# Designing an antibody against a DUF4287 domain protein

The target is a DUF4287 domain-containing protein from Bacteroidota, and the sequence used may be just one domain of it. The site combines a helical surface with loops at the ends of the chain.

Target sequence: MNKINLTAYYATIKKKTGKTPGDFKTLAITKGYFENGILKPTIKAAEVIAWLKADFGLGHGHSLAIYHSLKEDVGQA

The binder is an antibody Fv with a heavy chain (HC) and a light chain (LC), each numbered sequentially.

Starting design: VH: EVQLQQSGAELVKPGASVKLSCTASGFTITNYNIHWVKQRPEQGLEWIGRINTKDGDTRYDPKFQGKATITADTSSNSAYLQVSSLTSEDTAVYYCARLSFPSVRMDYWGQGTSVTVSS VL: DIQMTQTTSSLSASLGDRVTISCRASQDIRDILNWYQQKPDGTVKLLIYYADLLQSGVPSRFSGSGSGTDYSLTISNLEQEDVATYFCQQVYRLPLTFGGGTKLEIK

This is the structural model for those sequences.
């Protein structure tokens, strides 16, 4: 199930970094990634993942989970 | 290795129904949403719908509401697509695919099942 | 519904070429776009997700780019095995929708 799978990712991320998806959104806002409450179109997935790997030591899957959370208006696929 | 194995080709008459199967190996389907995609001859891909295999929740493209029914059976690690009231427009190859979170991608597809509706 | 348009339905190129396949969305899909390859035998394989991320096991000569409504798949150093039809897909909103496909042939 989508929600349960993401919950496990976020729990592990919190154990590793001490941070929730909300904390990462705040950091992303401070970093200038957001405009008008949404992720800027010029900020690409690869850039966000590189940032999370470099600054927080997250693996690829965990970085993707945070990137997904920054796209919080995305679907029920 | 991850695989989705689909049932064999179907030759069916107009007005009938067909039920196609999609069996997963190398992963447990309750950890993924299973999607169904239709491809008519010489045409593109159409998303039919998907099922959350853990709780049974389904979502359909409105064009397939009432036409398609998606189900899952966790004990057989399988998902199913039923297409009812068959017409020539239902002649197609039908694919199942798993959707991988958090990336929101269909990373593994079945081999497709050919359905031919003959008058 | 979000319409996905691939204006080029077929494309012919030579071995070693660089080709670019375009995909346009009817509204901003915020980089929630995938690219798939369908071989002539019907086999479907994911190439690119989130517009620019390469799927594991896919050769690095495949790349994705674009934002907003305009996206592209680029294949550099074209090989015989790249003969296929290429589809874009938005996964931003239900119903999920695909582009019409671009058939690539080697001349």

All structures and binding effects here are computed, not measured. Each mutant is made from the incumbent, the best design so far, and compared with it. Binder residues are marked HC or LC; other residues belong to the target.

## Mutant 1

What does tyrosine in place of LC Arg93, in CDR-L3, do?

Result: It is predicted to diminish binding sharply. The arginine forms a salt bridge with Asp73, while the mutant has no reliable pose. Neutral tyrosine cannot replace that charge pairing, a likely cause. The incumbent stays.

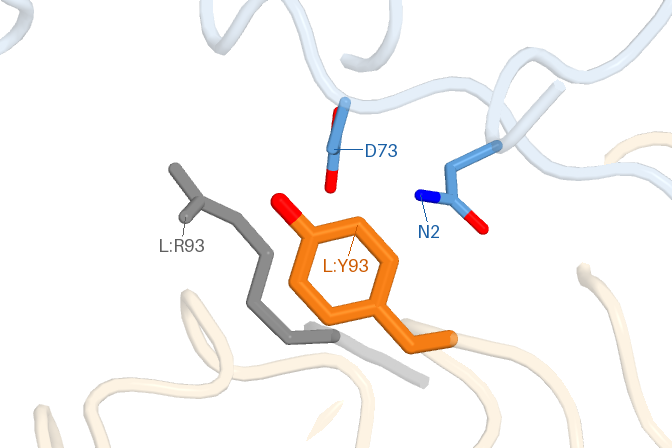
Tyrosine in place of LC Arg93 near Asn2 and Asp73, with the old side chain gray, the new one orange and target residues blue. The close-ups each come from a single predicted structure, whose polar contacts are dashed; the discussion ignores those that don't recur across predictions.

## Mutant 2

How does glycine in place of HC Phe101, in CDR-H3, fare?

Result: The substitution is expected to hurt and is dropped. The phenylalanine ring rests against His68, and without it the binder cannot be placed with confidence. Glycine removes the packing surface and may also loosen the loop.

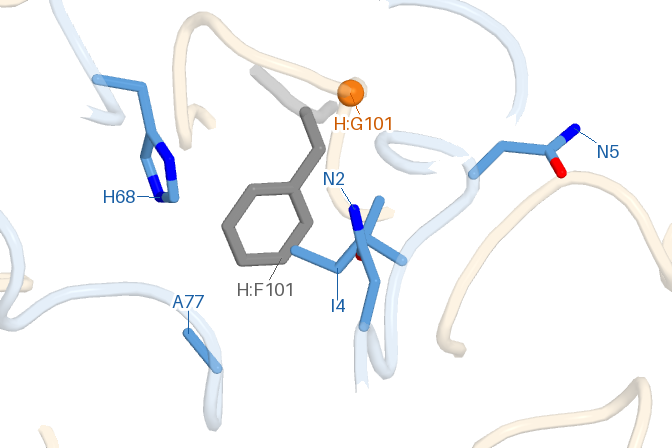
Glycine in place of HC Phe101, with Ile4, His68 and Ala77.

## Mutant 3

What follows from aspartate in place of HC Asn52, in CDR-H2?

Result: Predicted binding is about the same, so the incumbent remains. Asparagine grazes Met1 and aspartate grazes Lys3, apparently too lightly for the opposite charges to matter.

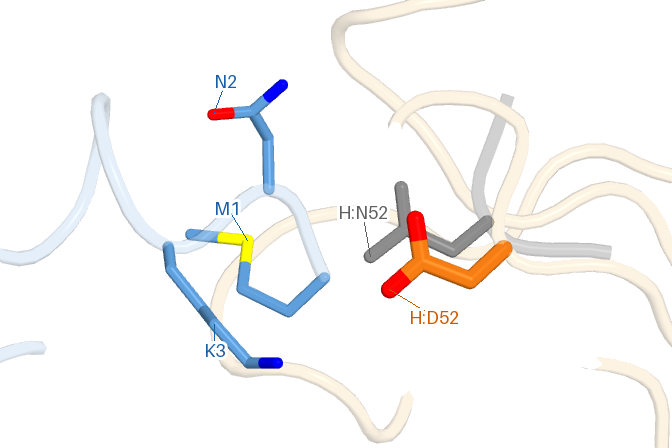
Aspartate in place of HC Asn52, beside Met1, Asn2 and Lys3.

## Mutant 4

What happens with tyrosine in place of HC Phe101 and arginine in place of LC Tyr92, in CDR-L3?

Result: The pair is predicted to boost binding and becomes the incumbent. Where phenylalanine lies on His68, HC Tyr101 packs on Ala77 and hydrogen-bonds to its backbone. LC Arg92 only brushes Asp73, giving up the old tyrosine's hydrogen bonds to Asp73 and the Gly75 backbone. HC Val104 gains packing on Val74, and LC Ser67 loses its hydrogen bond to Lys44. The new hydroxyl and the positive charge near Asp73 are both plausible contributors, but this mutant cannot separate them.

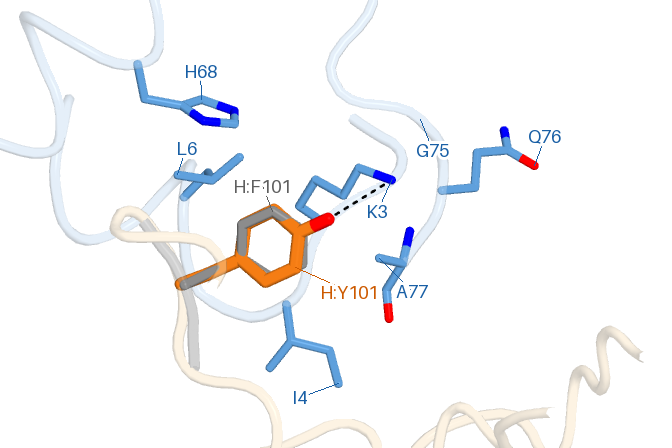
Tyrosine in place of HC Phe101, with His68, Gly75, Gln76 and Ala77.

## Mutant 5

What is the effect of tyrosine in place of HC Lys54, in CDR-H2?

Result: It is expected to help and is carried forward. Lysine scarcely reaches Ile4, whereas tyrosine packs against it, and a ring probably suits that nonpolar side chain better than a charge does. HC Arg50 also gains packing on Ala77 and LC Arg30 a hydrogen bond to the Lys71 backbone, while LC Leu53 leaves Ile49.

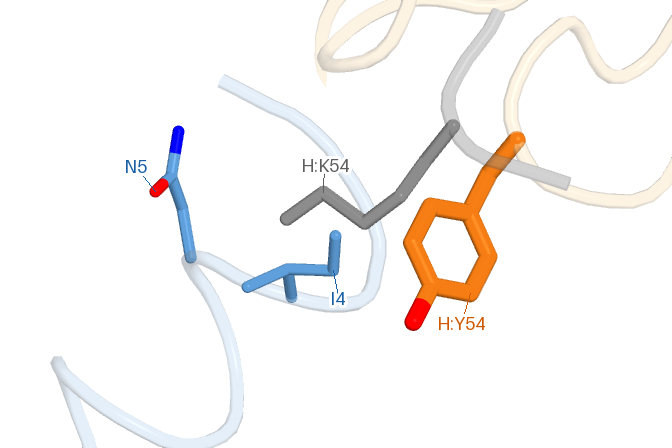
Tyrosine in place of HC Lys54, next to Ile4 and Asn5.

## Mutant 6

How do glutamine in place of LC Asp31, in CDR-L1, and phenylalanine in place of LC Leu94, in CDR-L3, fare together?

Result: They are expected to hurt badly and are discarded. In the incumbent, the aspartate forms a salt bridge with Lys44 and the leucine packs on Gln76 and Ala77. No dependable pose emerges for the mutant. The lost charge, crowding by the ring, or both could be responsible.

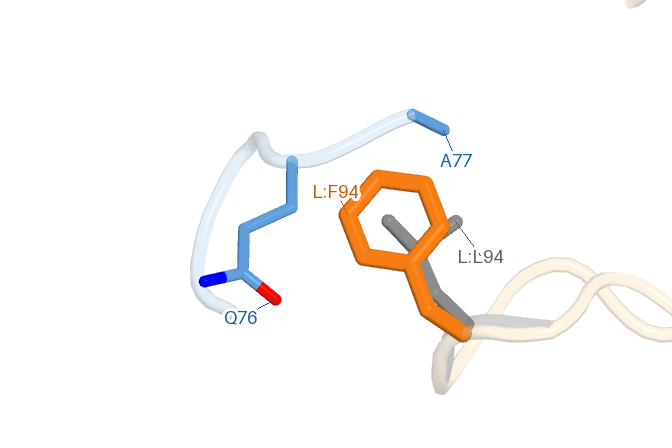
Phenylalanine in place of LC Leu94, laid onto the incumbent's pose by Gln76 and Ala77.

## Mutant 7

Does aspartate in place of HC Asn31, in CDR-H1, change anything?

Result: Little change in binding is predicted, and the incumbent holds. The asparagine's backbone hydrogen bond to Asn2 gives way to glancing contact with Asn2 and Asn5, suggesting that this bond contributes little.

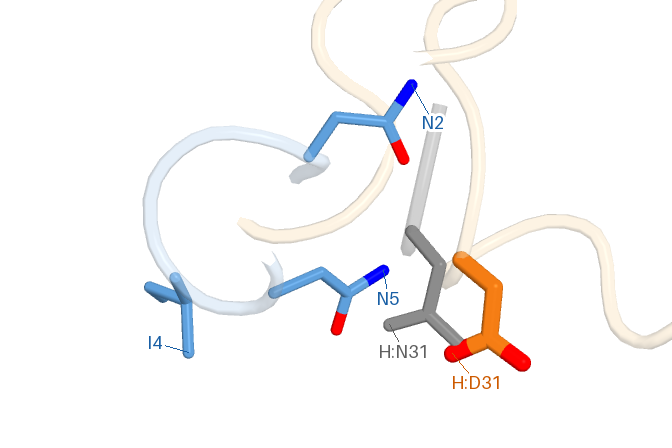
Aspartate in place of HC Asn31, near Asn2, Ile4 and Asn5.

## Mutant 8

What comes of glycine in place of HC Tyr101 with alanine in place of LC Arg92?

Result: Predicted binding is greatly diminished, and neither is kept. The incumbent's tyrosine packs on His68, Gly75 and Ala77 and hydrogen-bonds to the backbones of the last two, while its arginine skims Asp73. The mutant's placement is uncertain. Losing the ring probably matters, as in mutant 2, but the alanine's share is unknown.

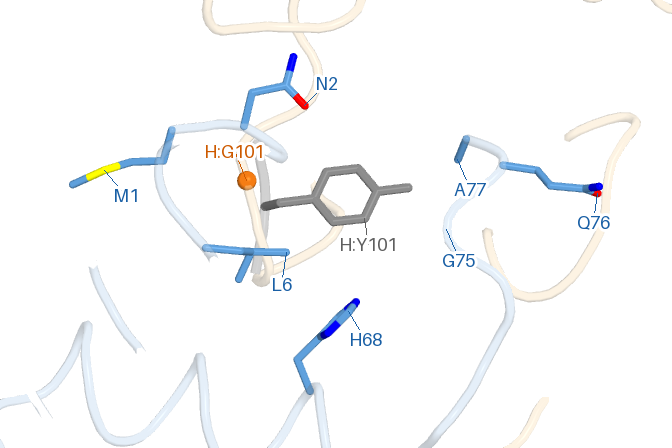
Glycine in place of HC Tyr101, laid onto the incumbent's pose by His68, Gly75 and Ala77.

## Mutant 9

What about proline in place of LC Ile32, in CDR-L1, and tyrosine in place of LC Asp52, in CDR-L2?

Result: This combination is expected to hurt severely and is set aside. The isoleucine packs on Lys71, and the aspartate lightly touches Lys44, Ala45 and Ala46. The mutant finds no convincing pose. Proline may distort its loop, or tyrosine may fit poorly beside Lys44.

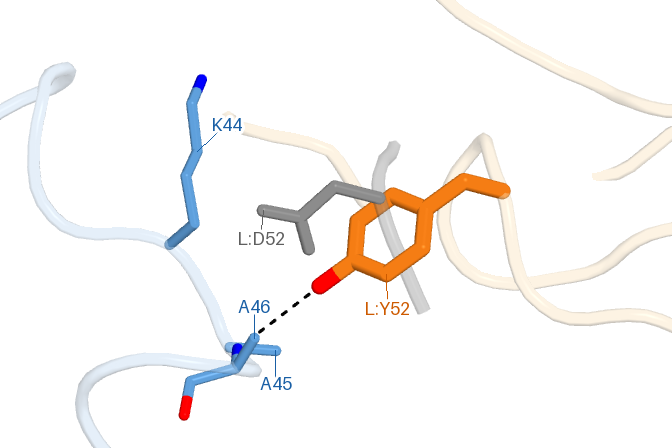
Tyrosine in place of LC Asp52, beside Lys44, Ala45 and Ala46.

## Mutant 10

How does the design respond to aspartate in place of HC Ser103, in CDR-H3, and proline in place of LC Arg92?

Result: A large loss of binding is predicted, so the incumbent stands. The serine just reaches Leu64 and the arginine just reaches Asp73, yet the mutant has no trustworthy pose. Such faint contacts do not explain the loss; a charge beside nonpolar Leu64 or a proline-constrained loop might.

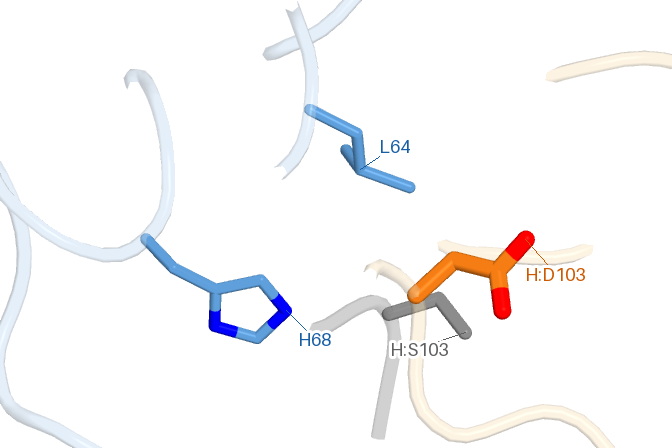
Aspartate in place of HC Ser103, near Leu64 and His68.

## Mutant 11

What does phenylalanine in place of LC Asp52 do?

Result: It is predicted to diminish binding and is not retained. The ring packs on Lys44, which aspartate only grazes, but HC Tyr101 loses its packing on Gly75 and LC Arg30 its packing on Ile38. The added bulk may shift the binder, or the negative charge near Lys44 may be missed.

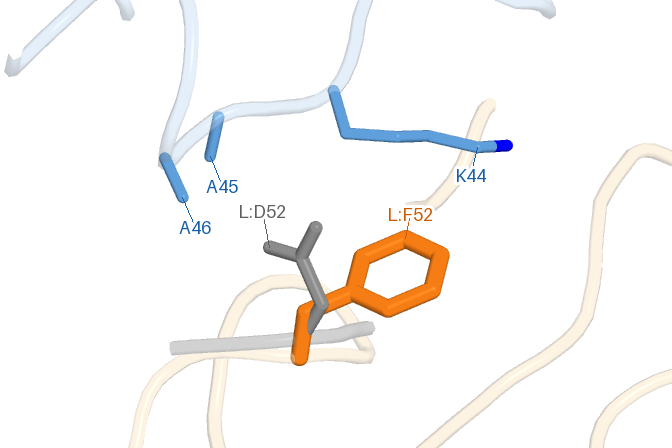
Phenylalanine in place of LC Asp52, with Lys44, Ala45 and Ala46.

## Mutant 12

What happens with glycine in place of HC Leu99, in CDR-H3?

Result: It is expected to hurt greatly, leaving the incumbent unchanged. Leucine packs on Ala77, and the glycine mutant cannot be positioned reliably. The leucine probably both cradles the target's last residue and supports its own loop.

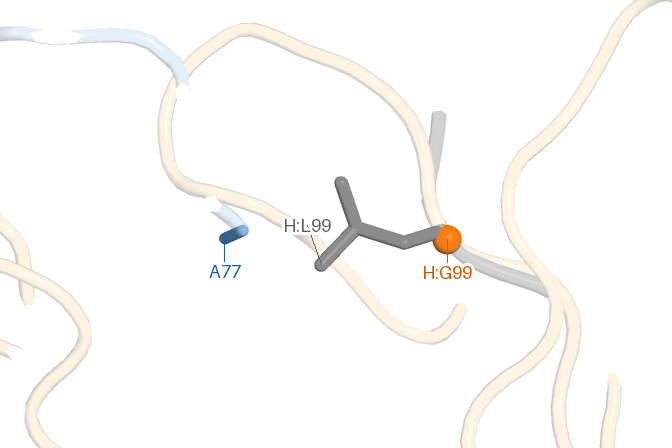
Glycine in place of HC Leu99, laid onto the incumbent's pose by Ala77.

## Mutant 13

What follows from tryptophan in place of HC Tyr32, in CDR-H1, and tyrosine in place of HC Arg50, in CDR-H2?

Result: The pair is predicted to diminish binding steeply and is dropped. Either ring at HC 32 merely brushes Asn2, and HC Tyr50, like the arginine, hydrogen-bonds to the Gln76 backbone and packs on Ala77. However, HC His35 and HC Tyr101 lose their hydrogen bonds to the Ala77 backbone, and the latter stops packing on Gly75. LC Tyr50 gains a hydrogen bond to His68. One or both substitutions seem to disturb the grip on the target's tail.

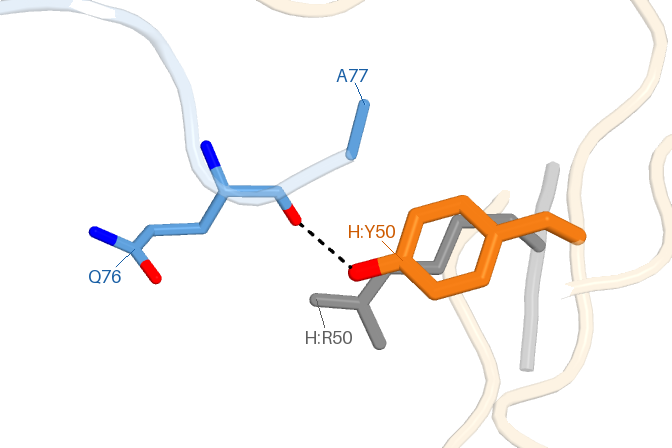
Tyrosine in place of HC Arg50, next to Gln76 and Ala77.

## Mutant 14

How does isoleucine in place of LC Val91, in CDR-L3, fare?

Result: The expected effect is neutral, and valine stays. Both side chains lie at the edge of contact with Ala77. HC Tyr101 loses packing on Gly75 and LC Arg30 its hydrogen bond to the Lys71 backbone, with no evident cost.

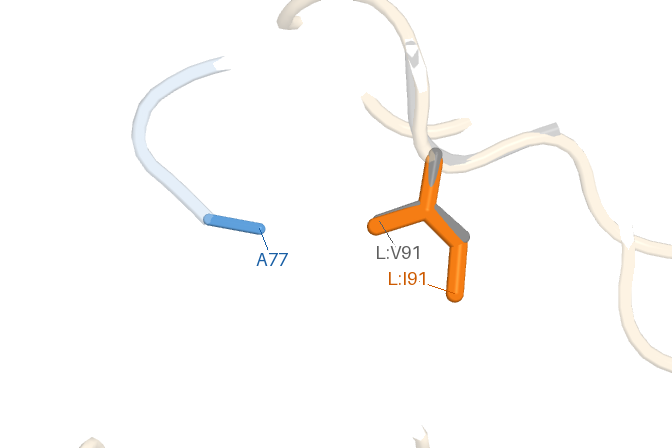
Isoleucine in place of LC Val91, near Ala77.

## Mutant 15

What is the effect of phenylalanine in place of HC Tyr101?

Result: It is expected to hurt, so tyrosine remains. Phenylalanine packs on Met1 and His68, and HC Ser103 gains packing on Leu64, but the ring's packing and hydrogen bonds at Gly75 and Ala77 disappear. Only the hydroxyl differs, which suggests that it ties the ring to the tail's backbone.

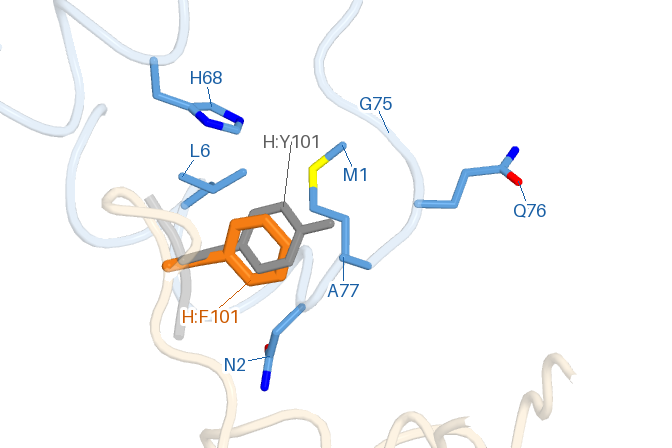
Phenylalanine in place of HC Tyr101, with Met1, His68, Gly75 and Ala77.

## Mutant 16

What comes of arginine in place of LC Tyr49, in the framework, with glutamate in place of LC Asp52?

Result: Together they are predicted to diminish binding drastically, and neither is adopted. The tyrosine hydrogen-bonds to His60 and packs on Leu64, while the aspartate skirts Lys44, Ala45 and Ala46. The mutant's pose is unresolved. Arginine may suit Leu64 poorly, though the longer glutamate cannot be cleared of blame.

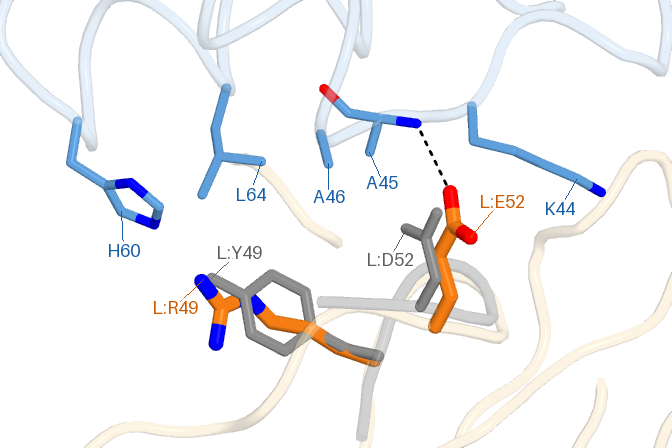
Arginine in place of LC Tyr49 and glutamate in place of LC Asp52, with Lys44, His60 and Leu64.

## Mutant 17

What does valine in place of LC Tyr50, in CDR-L2, do?

Result: Valine is predicted to boost binding and joins the incumbent. Tyrosine packs on Leu64 and Tyr67, valine on Tyr67 alone. Meanwhile HC Asn31 gains a backbone-to-backbone hydrogen bond with Lys3, HC Tyr32 packs on Lys3, and HC Asn33 hydrogen-bonds to the Ile4 backbone. HC His35 loses its hydrogen bond to Ala77, and HC Tyr101 and HC Pro102 stop packing on His68. The smaller side chain may let the target settle with its N-terminal segment against the heavy chain.

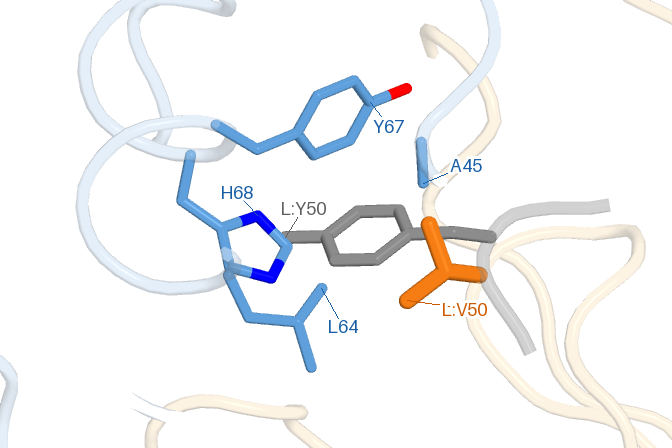
Valine in place of LC Tyr50, with Ala45, Leu64, Tyr67 and His68.

## Mutant 18

How does glycine in place of HC Arg105, in CDR-H3, fare?

Result: It is expected to help, and the mutant becomes the incumbent. Neither residue makes lasting contact with the target, so the effect is probably indirect, perhaps through loop shape. HC Tyr101 and HC Val104 gain packing on Val74, and the tyrosine hydrogen-bonds to its backbone. LC Ile32 loses packing on Asp73, as does LC Leu96 on Ala77.

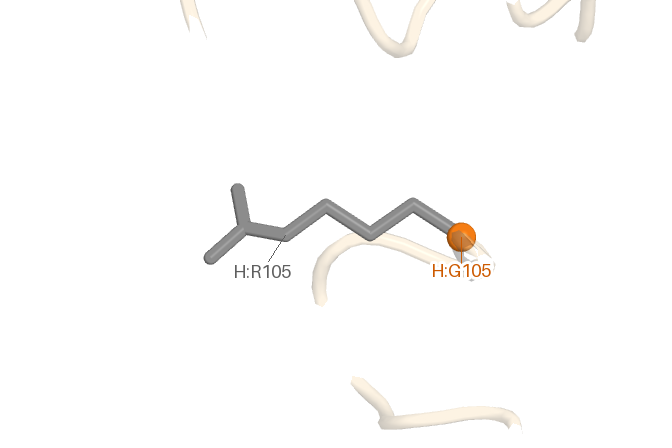
Glycine in place of HC Arg105, with no target residue close enough to be drawn.

## The best design

Mutant 18 is the overall best, with a confidently modelled interface and far better predicted binding than the start. It carries HC Tyr54, HC Tyr101, HC Gly105, LC Val50 and LC Arg92.

Final design: VH: EVQLQQSGAELVKPGASVKLSCTASGFTITNYNIHWVKQRPEQGLEWIGRINTYDGDTRYDPKFQGKATITADTSSNSAYLQVSSLTSEDTAVYYCARLSYPSVGMDYWGQGTSVTVSS VL: DIQMTQTTSSLSASLGDRVTISCRASQDIRDILNWYQQKPDGTVKLLIYVADLLQSGVPSRFSGSGSGTDYSLTISNLEQEDVATYFCQQVRRLPLTFGGGTKLEIK

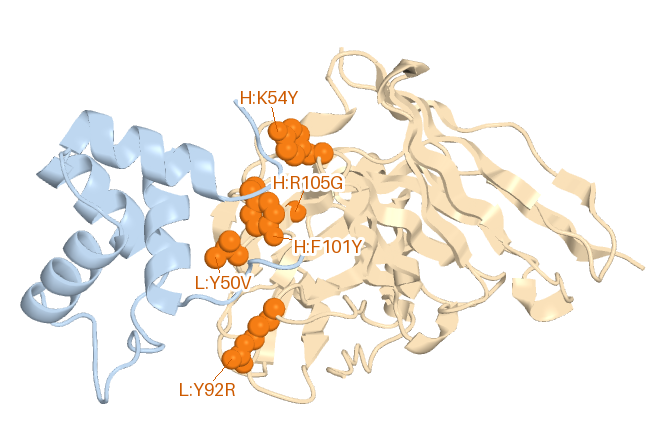
The whole final complex, with the target pale blue, the binder pale orange and side chains that differ from the start as orange spheres.

## What this target wants

The predictions favor a binder that holds both ends of the target chain. HC Tyr101 links them, packing on Lys3 through Leu6 and on Val74 while hydrogen-bonding to the Val74 and Ala77 backbones; both ring and hydroxyl appear useful. Ala77 favors the nonpolar HC Leu99, with HC His35 and HC Arg50 alongside, while HC Arg50 and HC Arg59 offer hydrogen bonds to Gln76. HC residues 31 to 33 hold the N-terminal segment, partly through its backbone. Tyrosine is preferred to lysine at HC 54, although its Ile4 contact does not persist in the final model.

The modelled interface also pairs opposite charges. LC Arg30, LC Arg92 and LC Arg93 form salt bridges with Asp73, and LC Asp31 forms one with Lys44; only LC Arg93 is tested by a single substitution. The helical surface takes mostly nonpolar packing from HC Pro102, HC Val104, LC Tyr49, LC Val50 and LC Leu53. Smaller side chains are favored at LC 50 and HC 105, apparently for their effects on other contacts.

The predictions argue against glycine at HC 99 or HC 101, tyrosine at LC 93 and phenylalanine at LC 52. Light-chain prolines and arginine at LC 49 deserve caution, though they appear only in double mutants. Extra contact at one position is not enough if it costs the hold on the target's tail.